Reshaping a nanobody against arabinose-5-phosphate isomerase

The target, arabinose-5-phosphate isomerase from Candidatus Planktophila dulcis (possibly a single domain of it): MSNNQTVESRALPLSNVPVIQLDASLKKALDKMTEHRLGIALIVGSDNKLVGVLTDGDLRRLLLGHQSPLPELLITPAINFGTRTPSVILASASVTEAATVMAQKEIWDLPVVDGSGKLIGLVHRHNLN

The starting binder, a 124-residue nanobody: QVQLQESGGGLVQAGGSLRLSCAASGRTFSTYVMGWFRQAPGKEREFVAAVNGYGDSTYYADSVKGRFTISRDNAKNTVFLQMNSLKPEDTAVYYCAGSPLVDGLREIESYFYWGKGTQVTVSS

Modelled complex:
């Protein structure tokens, strides 16, 4: 077994993670997160490049910071409540590098892209074991 | 194990030029973001320039734009910083850095690997 495993070899493939389009609603994001049992949705543009993410933490901050009625929030685009500046790691990076980033930034999930910025998958902290 | 080694520093008169090189060993960095930072005496380390893994996107601090050029040669696993029109204010230790991340390229915290630095001194 190689000691230099890449992030690509351990990442969840896109078919196993919540991926939504840029214009998708908060409700769509929540449905996908529930379906895949993950606390993150990856938001892509028409070229399948990562534009942003929405996390369980973002949802908590939304609910703690707003008085808006839930039905109104559910139809609003998910990107409005997420971040367009997530931490993102290269598929060619080592598993050790991914683990270090996740520990330093205290995050559980890390989107994975190739050298051109194309979304490849997601590293969840539990998948690094 | 990954190591970065800078070279090309030295003493130069104002208006002159230097070319810094950074060789990576241990593993190839052909897809990693590579950058240059500098630290002048009594100041914090600051961003100078960065280039993505394919070399097609480059980023510069405002203070060096138009005078410095970052480039890379992935076949030689080497990153360069061409410094033209040097000023006394460019005097610093220059550090090469590398990152597996694609975001936060101007931020020290985004870089995992650092060289030991090379001194550049610009006399008036």
């Amino acid at each position: 077994m190689s000691n230099n495993q890449t992030v690509e070899s351990r990442a969840l493939p896109l078919s196993n993670v919540p991926v939504i389009q840029l214009d998708a609603s908060l409700k769509k994001a929540l449905d996908k997160m529930t379906e895949h049992r993950l606390g993150i949705a990856l938001i892509v543009g028409s070229d399948n490049k990562l534009v942003g993410v929405l996390t369980d933490g973002d949802l908590r901050r939304l609910l703690l910071g707003h008085q808006s009625p839930l039905p109104e929030l559910l139809i609003t685009p998910a990107i409005n409540f997420g971040t367009r500046t997530p931490s993102v790691i290269l598929a060619s990076a080592s598993v050790t590098e991914a683990a270090t980033v996740m520990a330093q930034k205290e995050i559980w999930d890390l989107p994975v892209v190739d050298g051109s910025g194309k979304l490849i998958g997601l590293v969840h902290r539990h998948n690094l074991n | 194990q990954v190591q970065l080694q800078e070279s090309g520093g030295g003493l130069v008169q104002a208006g002159g030029s230097l070319r810094l090189s950074c060789a990576a060993s241990g593993r190839t960095f052909s897809t990693y973001v590579m950058g240059w930072f500098r630290q002048a005496p009594g100041k914090e380390r600051e961003f100078v320039a960065a280039v993505n893994g394919y070399g097609d996107s480059t980023y510069y601090a405002d203070s060096v734009k138009g005078r410095f050029t970052i480039s890379r040669d992935n076949a030689k696993n080497t990153v360069f910083l061409q410094m033209n029109s040097l000023k006394p204010e460019d005097t610093a230790v220059y550090y090469c850095a590398g990152s597996p991340l694609v975001d936060g390229l101007r931020e020290i915290e985004s870089y995992f690997y650092w060289g030991k630095g090379t001194q550049v001194t610009v006399s008036s």

The target's site includes a loop from Pro86 to Ser94, a helical face bearing Glu97, Thr100, Val101, Gln104 and Lys105, and the nearby Val113, Gly115 and Ser116. The binder meets it with CDR1 (around position 32), CDR2 (around 54) and CDR3 (roughly 100 to 113), numbered sequentially rather than by an antibody scheme. All structures here are computed, so every binding effect is a prediction, not a measurement. Each step changes the binder and is compared with the best design so far.

In CDR1, Arg27 grazes target Ser92, while Tyr32 rests against target Ala93 and Glu97 and hydrogen-bonds to the latter. True or false: changing Arg27 to Tyr and Tyr32 to Leu would favor binding? False; predicted binding is far worse, with no reliable pose. Leucine cannot hydrogen-bond to Glu97, which may matter, though either change could be responsible.

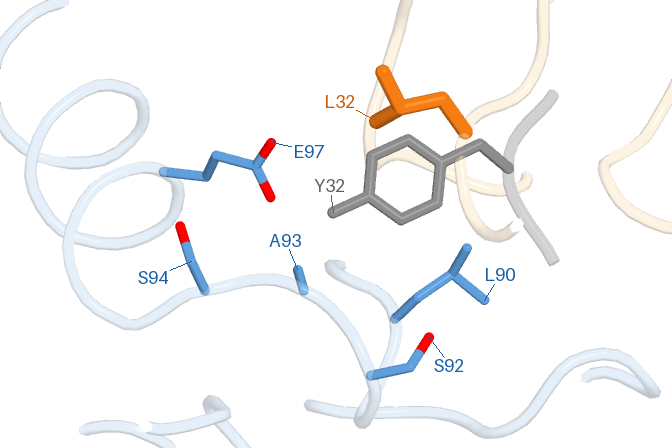
Tyr32 to Leu near target Ala93 and Glu97, with the old side chain gray, the new one orange and target residues blue. The close-ups each come from a single predicted structure, whose polar contacts are dashed; the text counts only contacts that most of the models share.

In CDR3, Asp103 touches target Ser87 and hydrogen-bonds to the Val88 backbone, while Tyr113 lies against and bonds to target Glu97. Are Asp103 to Pro and Tyr113 to Ile likely to make the binder stickier? No, likely far less sticky, and no dependable complex emerges. Both changes remove polar groups, and proline also constrains the backbone, so the loop may lose its hold at both places.

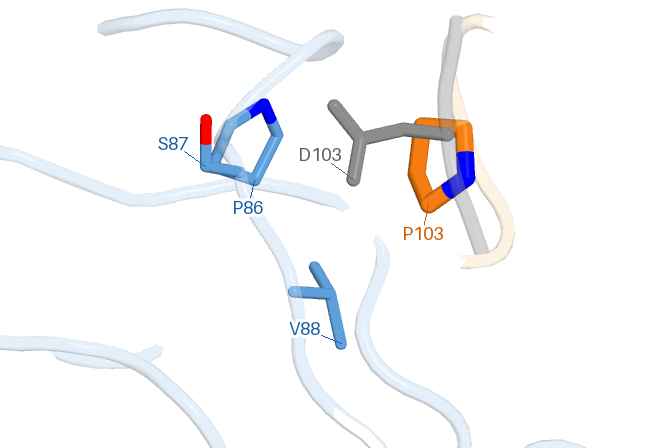
Asp103 to Pro, overlaid on the earlier pose, beside target Pro86, Ser87 and Val88.

The binder's Val102 pairs backbone to backbone with target Val88 and touches Val88, Leu90 and Val113. How would Val102 to Ala, with Asp103 to Tyr next door, change the interaction? It likely wouldn't, and neither change is kept. Alanine retains only its hold on Val88, backbone bond included. Tyrosine gives up aspartate's contacts but leans on Val88 and bonds to the backbone of target Leu50, perhaps compensating.

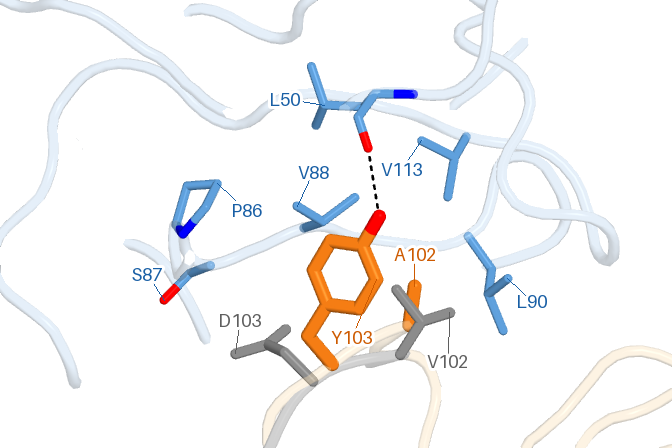
Val102 to Ala and Asp103 to Tyr among target Leu50, Val88, Leu90 and Val113.

Glu109 in CDR3 has no lasting contact, unlike its loop partners Val102, at target Val88, and Tyr113, at target Glu97. Is binding impaired by Val102 to Ala, Glu109 to Arg and Tyr113 to His? Not at all; it is predicted to improve, and all three are carried forward. Ala102 keeps the backbone pairing, His113 bonds to Glu97, Arg109 brushes target Gln104, and the binder's Arg27 gains a bond to the target's Ser92 backbone. Removing a negative charge may help near Glu97 and its helix, but no single change can take the credit.

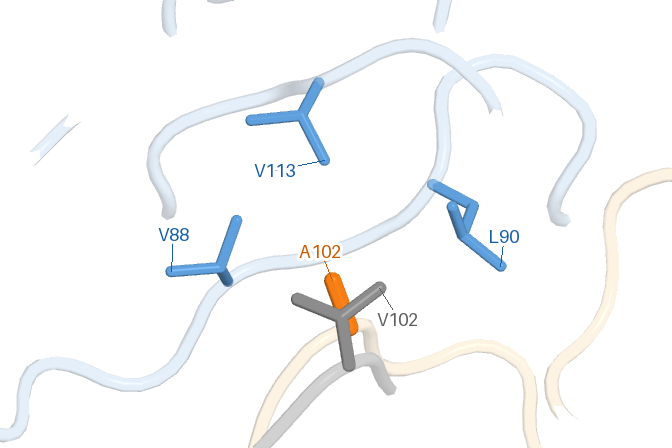
Val102 to Ala beside target Val88, Leu90 and Val113.

Asn52 in CDR2 just reaches target Gly115, and Ala102 holds target Val88. Could you say whether Asn52 to Gln and Ala102 back to Val are favorable? They are predicted to be neutral and are not kept. Valine regains target Leu90 and Val113, Gln52 finds no steady partner, and the binder's Arg27 loses its Ser92 bond. The backbone pairing, shared by alanine and valine, may matter more at 102 than the extra bulk.

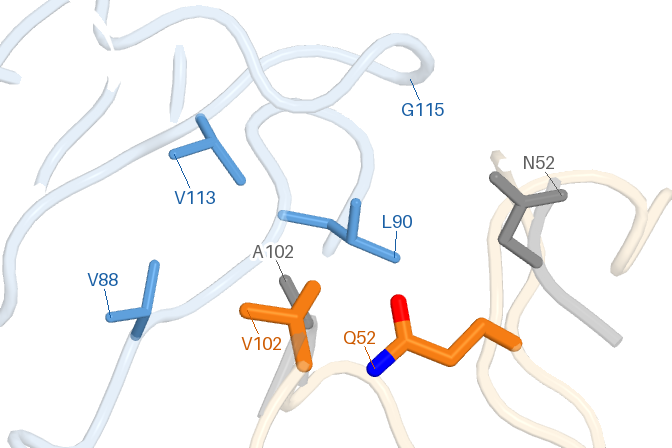
Ala102 to Val and Asn52 to Gln with target Val88, Leu90, Val113 and Gly115.

In CDR3, Leu101 nestles against target Ile89 and Val101, and Phe112 covers target Glu97, Thr100 and Val101; Asn52 still grazes target Gly115. True or false: Asn52 to Tyr, Leu101 to Ile and Phe112 to Leu would favor binding? False; predicted binding is worse. Ile101 adds target Leu110, but Leu112 loses Thr100 and Tyr52 makes no stable contact. The binder's Asp103 trades its Val88 bond for one to Ser87, and Arg27 lets go of Ser92. Reduced cover of the helix and a shifted loop are plausible costs.

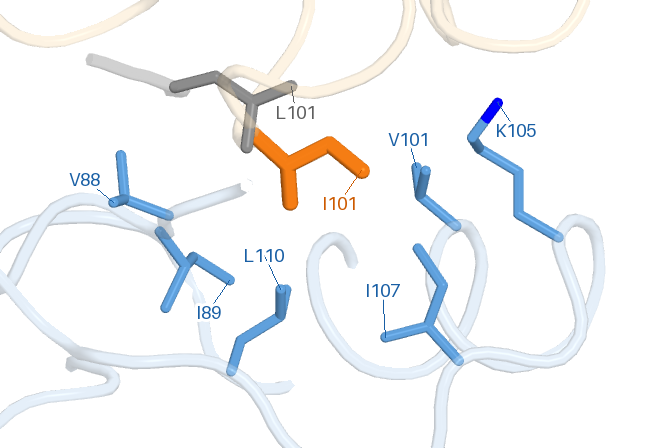
Leu101 to Ile near target Ile89, Val101 and Leu110.

Tyr54 in CDR2 lies against target Gly115 and Ser116, while Ser110 in CDR3 has no regular partner. Are Tyr54 to Gln and Ser110 to Asn likely to make the binder stickier? Yes, likely stickier, and both are kept. Gln54 touches the same residues, and Asn110 hydrogen-bonds to target Lys105, although the binder's Arg27 loses its Ser92 bond. Asparagine reaches farther than serine and can accept a bond from lysine, a possible source of the gain.

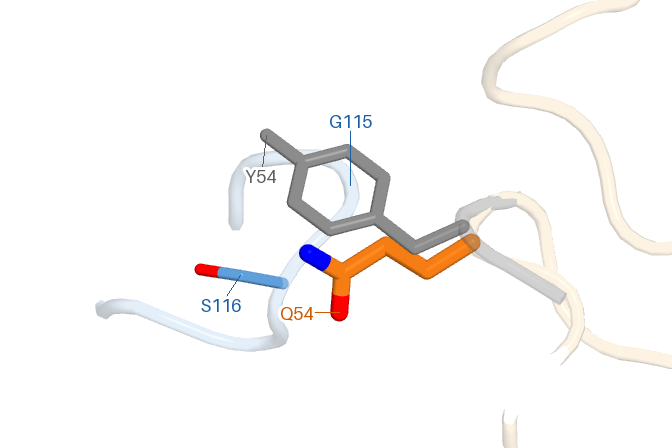
Tyr54 to Gln beside target Gly115 and Ser116.

The binder's Asn52 now sits clear of the target, and Asp103 still holds target Ser87 and Val88. How would Asn52 to Glu and Asp103 to Tyr change the interaction? They are predicted to weaken it greatly, leaving no trustworthy pose. Since Tyr103 was tolerated earlier, the new charge at 52 or the altered surrounding sequence may be involved.

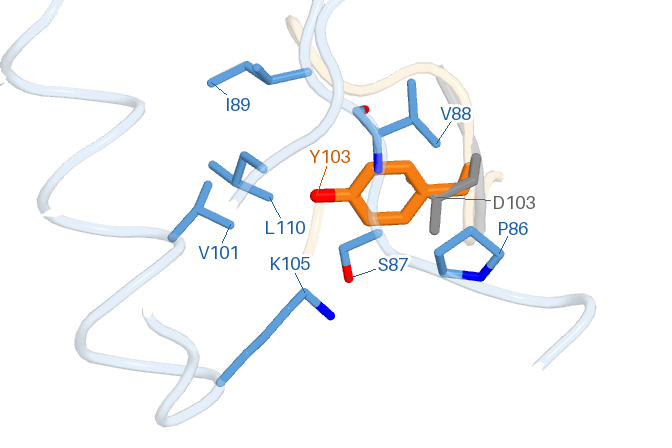
Asp103 to Tyr, overlaid on the earlier pose, near target Ser87 and Val88.

The binder's Tyr32 bonds to target Glu97 and touches Ala93, while Phe112 lies along the target helix. Is binding impaired by Tyr32 to Trp and Phe112 to Asp? Yes, severely in the prediction, with no clear placement of the binder. Tryptophan is bulkier and lacks the hydroxyl, while aspartate replaces a nonpolar ring with a negative charge near Glu97. Either could spoil the fit.

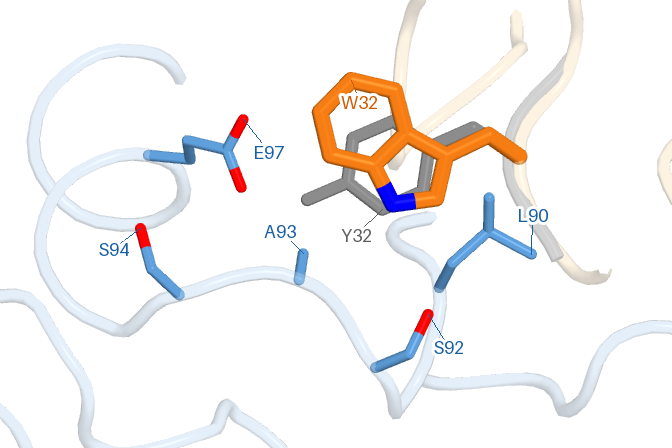
Tyr32 to Trp, overlaid on the earlier pose, near target Leu90, Ala93 and Glu97.

With the binder's Tyr32 at target Ala93 and Glu97, and Leu101 at target Ile89 and Val101, would Tyr32 to Arg and Leu101 to Tyr be favorable? No, they are predicted to be strongly unfavorable, and the pose is uncertain. Arginine could in principle pair with glutamate, but may not reproduce the ring's fit, and tyrosine may crowd leucine's nonpolar niche.

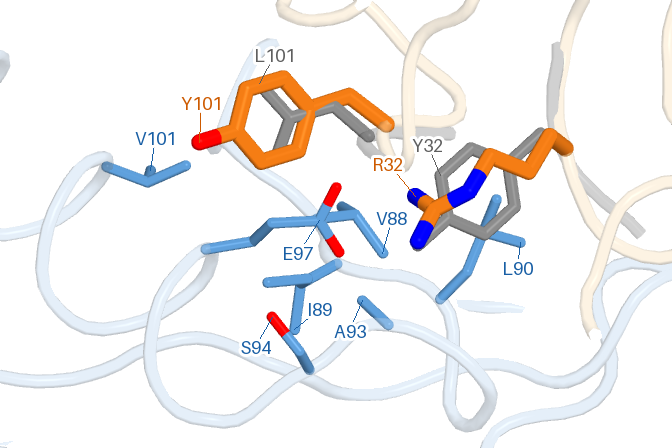
Leu101 to Tyr and Tyr32 to Arg, overlaid on the earlier pose, near target Ile89, Ala93, Glu97 and Val101.

Phe29 in CDR1 and Asp56 in CDR2 make no sustained contact, whereas Asp103 bonds to the target's Val88 backbone. True or false: Phe29 to Leu, Asp56 to Gly and Asp103 to Tyr would favor binding? False; predicted binding is far worse. Leu29 and Gly56 stay off the target, and Tyr103 touches Val88 without the Leu50 bond it found before. The binder's Arg27 gains a salt bridge to Glu97, but Gln54, Ala102 and Phe112 all lose contacts. An unbonded Tyr103 or a more flexible CDR2 may loosen the interface.

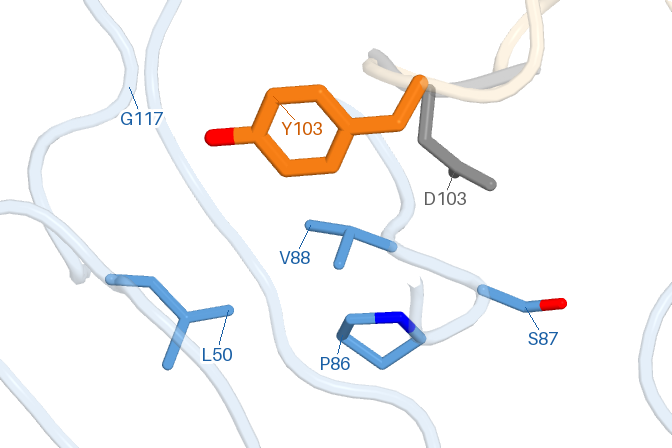
Asp103 to Tyr near target Leu50, Ser87 and Val88.

Staying in CDR1, Phe29 is off the target and Val33 only skims target Leu90. Are Phe29 to Leu and Val33 to Pro likely to make the binder stickier? Yes, likely stickier, and both are carried forward. Their own contacts are unchanged, but the binder's Arg27 forms a salt bridge with target Glu97, and Phe112 reaches target Gln104. The effect seems indirect. Both variants with Leu29 show this bridge, hinting that it helps position Arg27, while proline may stiffen the loop.

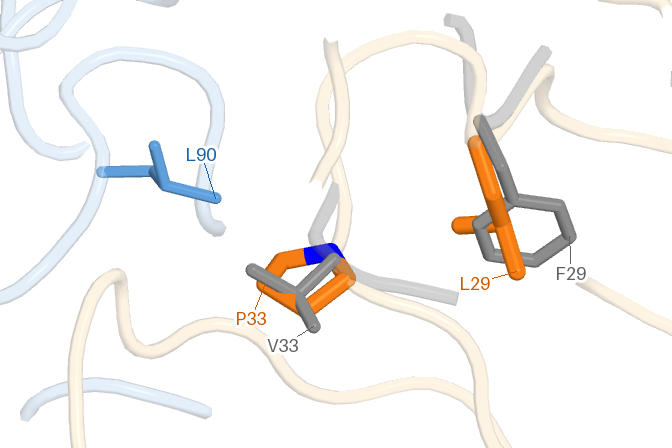
Val33 to Pro and Phe29 to Leu, with target Leu90.

The binder's Arg27 now engages both Glu97 and the Ser92 backbone of the target, and Pro33 skims Leu90. How would Arg27 to Lys and Pro33 to Asp change the interaction? They are expected to weaken it sharply, and no convincing pose results. Lysine preserves the positive charge, so suspicion falls more on aspartate, which frees the backbone and puts a charge near a nonpolar leucine.

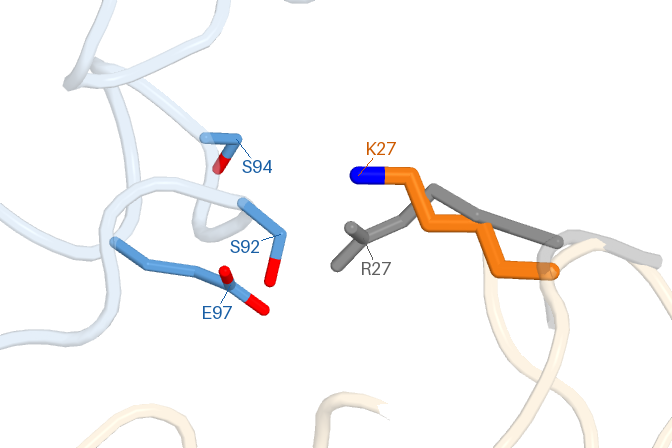
Arg27 to Lys near target Ser92, Ser94 and Glu97.

Pro100 in CDR3 shares a backbone hydrogen bond with target Leu90 and rests against Glu97. The binder's Gln54 lightly contacts target Gly115 and Ser116, and Asp103 holds Ser87 and Val88. Is binding impaired by Gln54 to Met, Pro100 to Arg and Asp103 to Met? Yes, predicted binding falls steeply, without a reliable complex. Losing proline may unsettle the backbone pairing, and methionine is a poor substitute for aspartate's hydrogen bonding, but the effects cannot be separated.

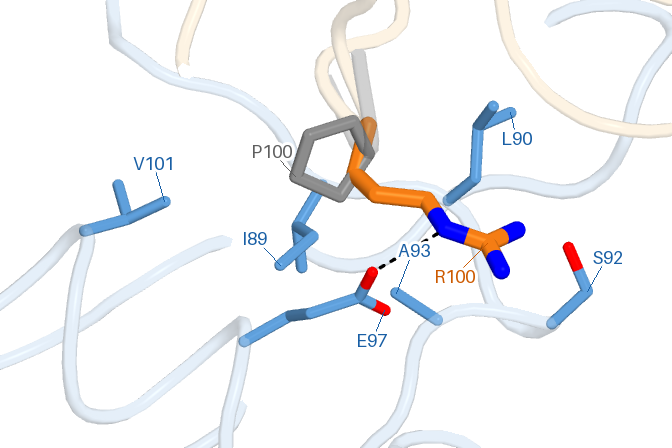
Pro100 to Arg near target Ile89, Leu90 and Glu97.

The binder's Leu101 sits against target Ile89 and Val101, with Asp103 at target Ser87 and Val88. Would you call Leu101 to Phe and Asp103 to Gly favorable? The prediction is strongly unfavorable. Phe101 spreads across target Ser87, Val88, Val101, Lys105 and Leu110 but leaves Ile89, and Gly103 hardly reaches Val88. The binder's Phe112 loses Glu97 and Thr100, and Tyr32 loses Leu90. The larger ring may gain its contacts by displacing the loop.

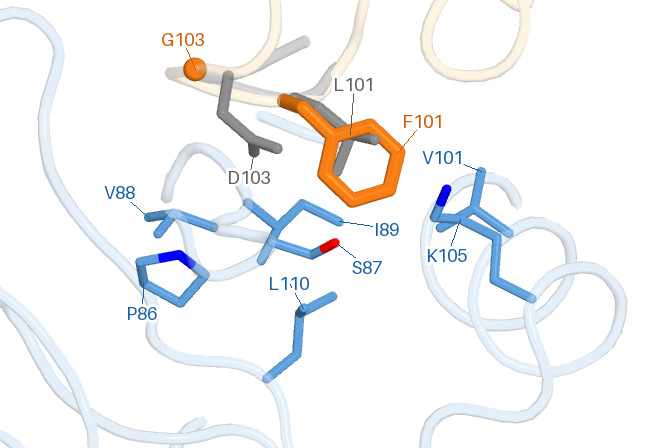
Leu101 to Phe and Asp103 to Gly near target Ser87, Val88, Ile89 and Val101.

The binder's Arg27 holds target Ser92 and Glu97, Arg109 brushes Gln104, and Phe112 spans the helix from Glu97 to Gln104. True or false: Arg27 to Lys, Arg109 to Gly and Phe112 to Tyr would favor binding? False; predicted binding is about the same, and none is kept. Lys27 preserves both interactions, supporting the earlier suspicion of Asp33, and Gly109 stays marginal. Tyr112 leaves Glu97 but hydrogen-bonds to Gln104, while the binder's Asp103 loses its contacts. Gains and losses may cancel.

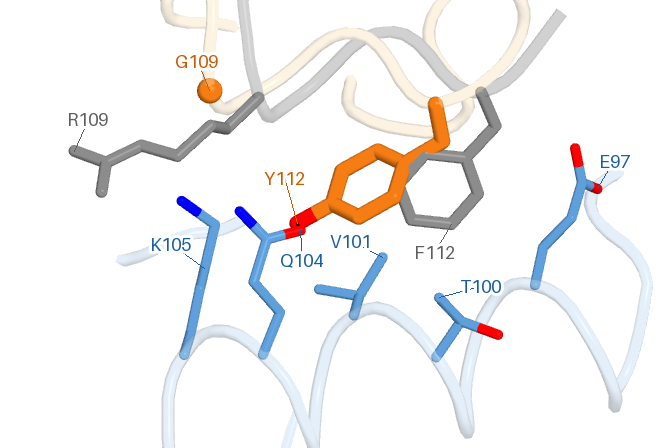
Phe112 to Tyr and Arg109 to Gly along target Glu97, Thr100, Val101, Gln104 and Lys105.

His113 in CDR3 bonds to target Glu97, and Leu101 contacts target Ile89 and Val101. Are Leu101 to Phe and His113 to Asn likely to make the binder stickier? No, likely much less sticky, with no settled pose. An aromatic ring at 101 again accompanies a large loss, suggesting crowding, though asparagine may also struggle to reach Glu97.

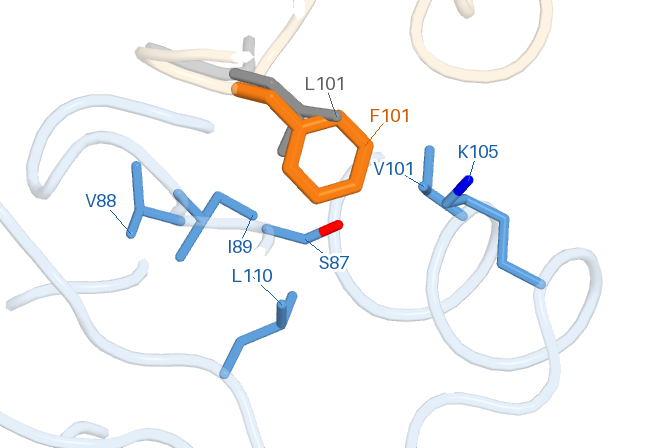
Leu101 to Phe near target Val88, Ile89, Val101 and Leu110.

Thr31 in CDR1 hydrogen-bonds to target Ser92, Pro100 pairs with target Leu90, and Phe112 covers the helix. How would Thr31 to Val, Pro100 to Leu and Phe112 to Tyr change the interaction? They are predicted to weaken it greatly, and the pose cannot be trusted. Tyr112 was tolerated before, so the likelier causes are the lost hydroxyl at 31 and the lost rigidity at 100.

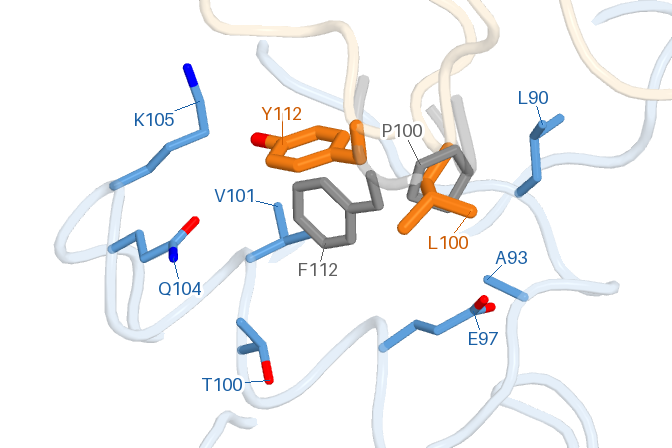
Pro100 to Leu and Phe112 to Tyr near target Leu90, Glu97, Val101 and Gln104.

The best design overall carries Phe29 to Leu, Val33 to Pro, Tyr54 to Gln, Val102 to Ala, Glu109 to Arg, Ser110 to Asn and Tyr113 to His. It has a confidently modeled interface and is predicted to bind far better than the start.

Its sequence: QVQLQESGGGLVQAGGSLRLSCAASGRTLSTYPMGWFRQAPGKEREFVAAVNGQGDSTYYADSVKGRFTISRDNAKNTVFLQMNSLKPEDTAVYYCAGSPLADGLREIRNYFHWGKGTQVTVSS

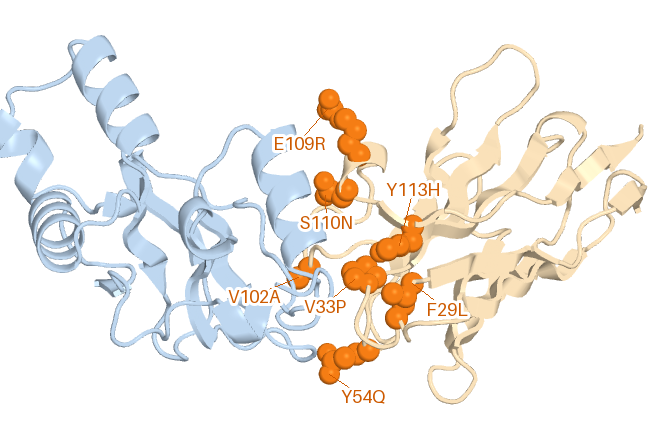
The final complex, with the target pale blue, the binder pale orange and side chains that differ from the start as orange spheres.

The predictions favor a binder whose CDR3 pairs with the target's backbone at Leu90 and Val88, using proline at 100 and alanine or valine at 102. Between them, a medium-sized nonpolar leucine at 101 suits target Ile89 and Val101. Aspartate is the safest choice at 103, although one variant tolerates tyrosine there and another tolerates losing its contacts.

On the helix, the predictions favor surrounding target Glu97 with a positive side chain at binder position 27, tyrosine at 32 and a hydrogen-bonding ring such as histidine at 113. An aromatic residue at 112 covers target Thr100, Val101 and Gln104, asparagine at 110 meets Lys105, and threonine at 31 bonds to Ser92. Leu29 and Pro33 appear to support CDR1 indirectly.

They argue against aromatic bulk at 101, negative charge at 33 or 112, and replacing Tyr32 or Pro100. Since every step combines changes, these warnings are inferences from recurring patterns and chemistry.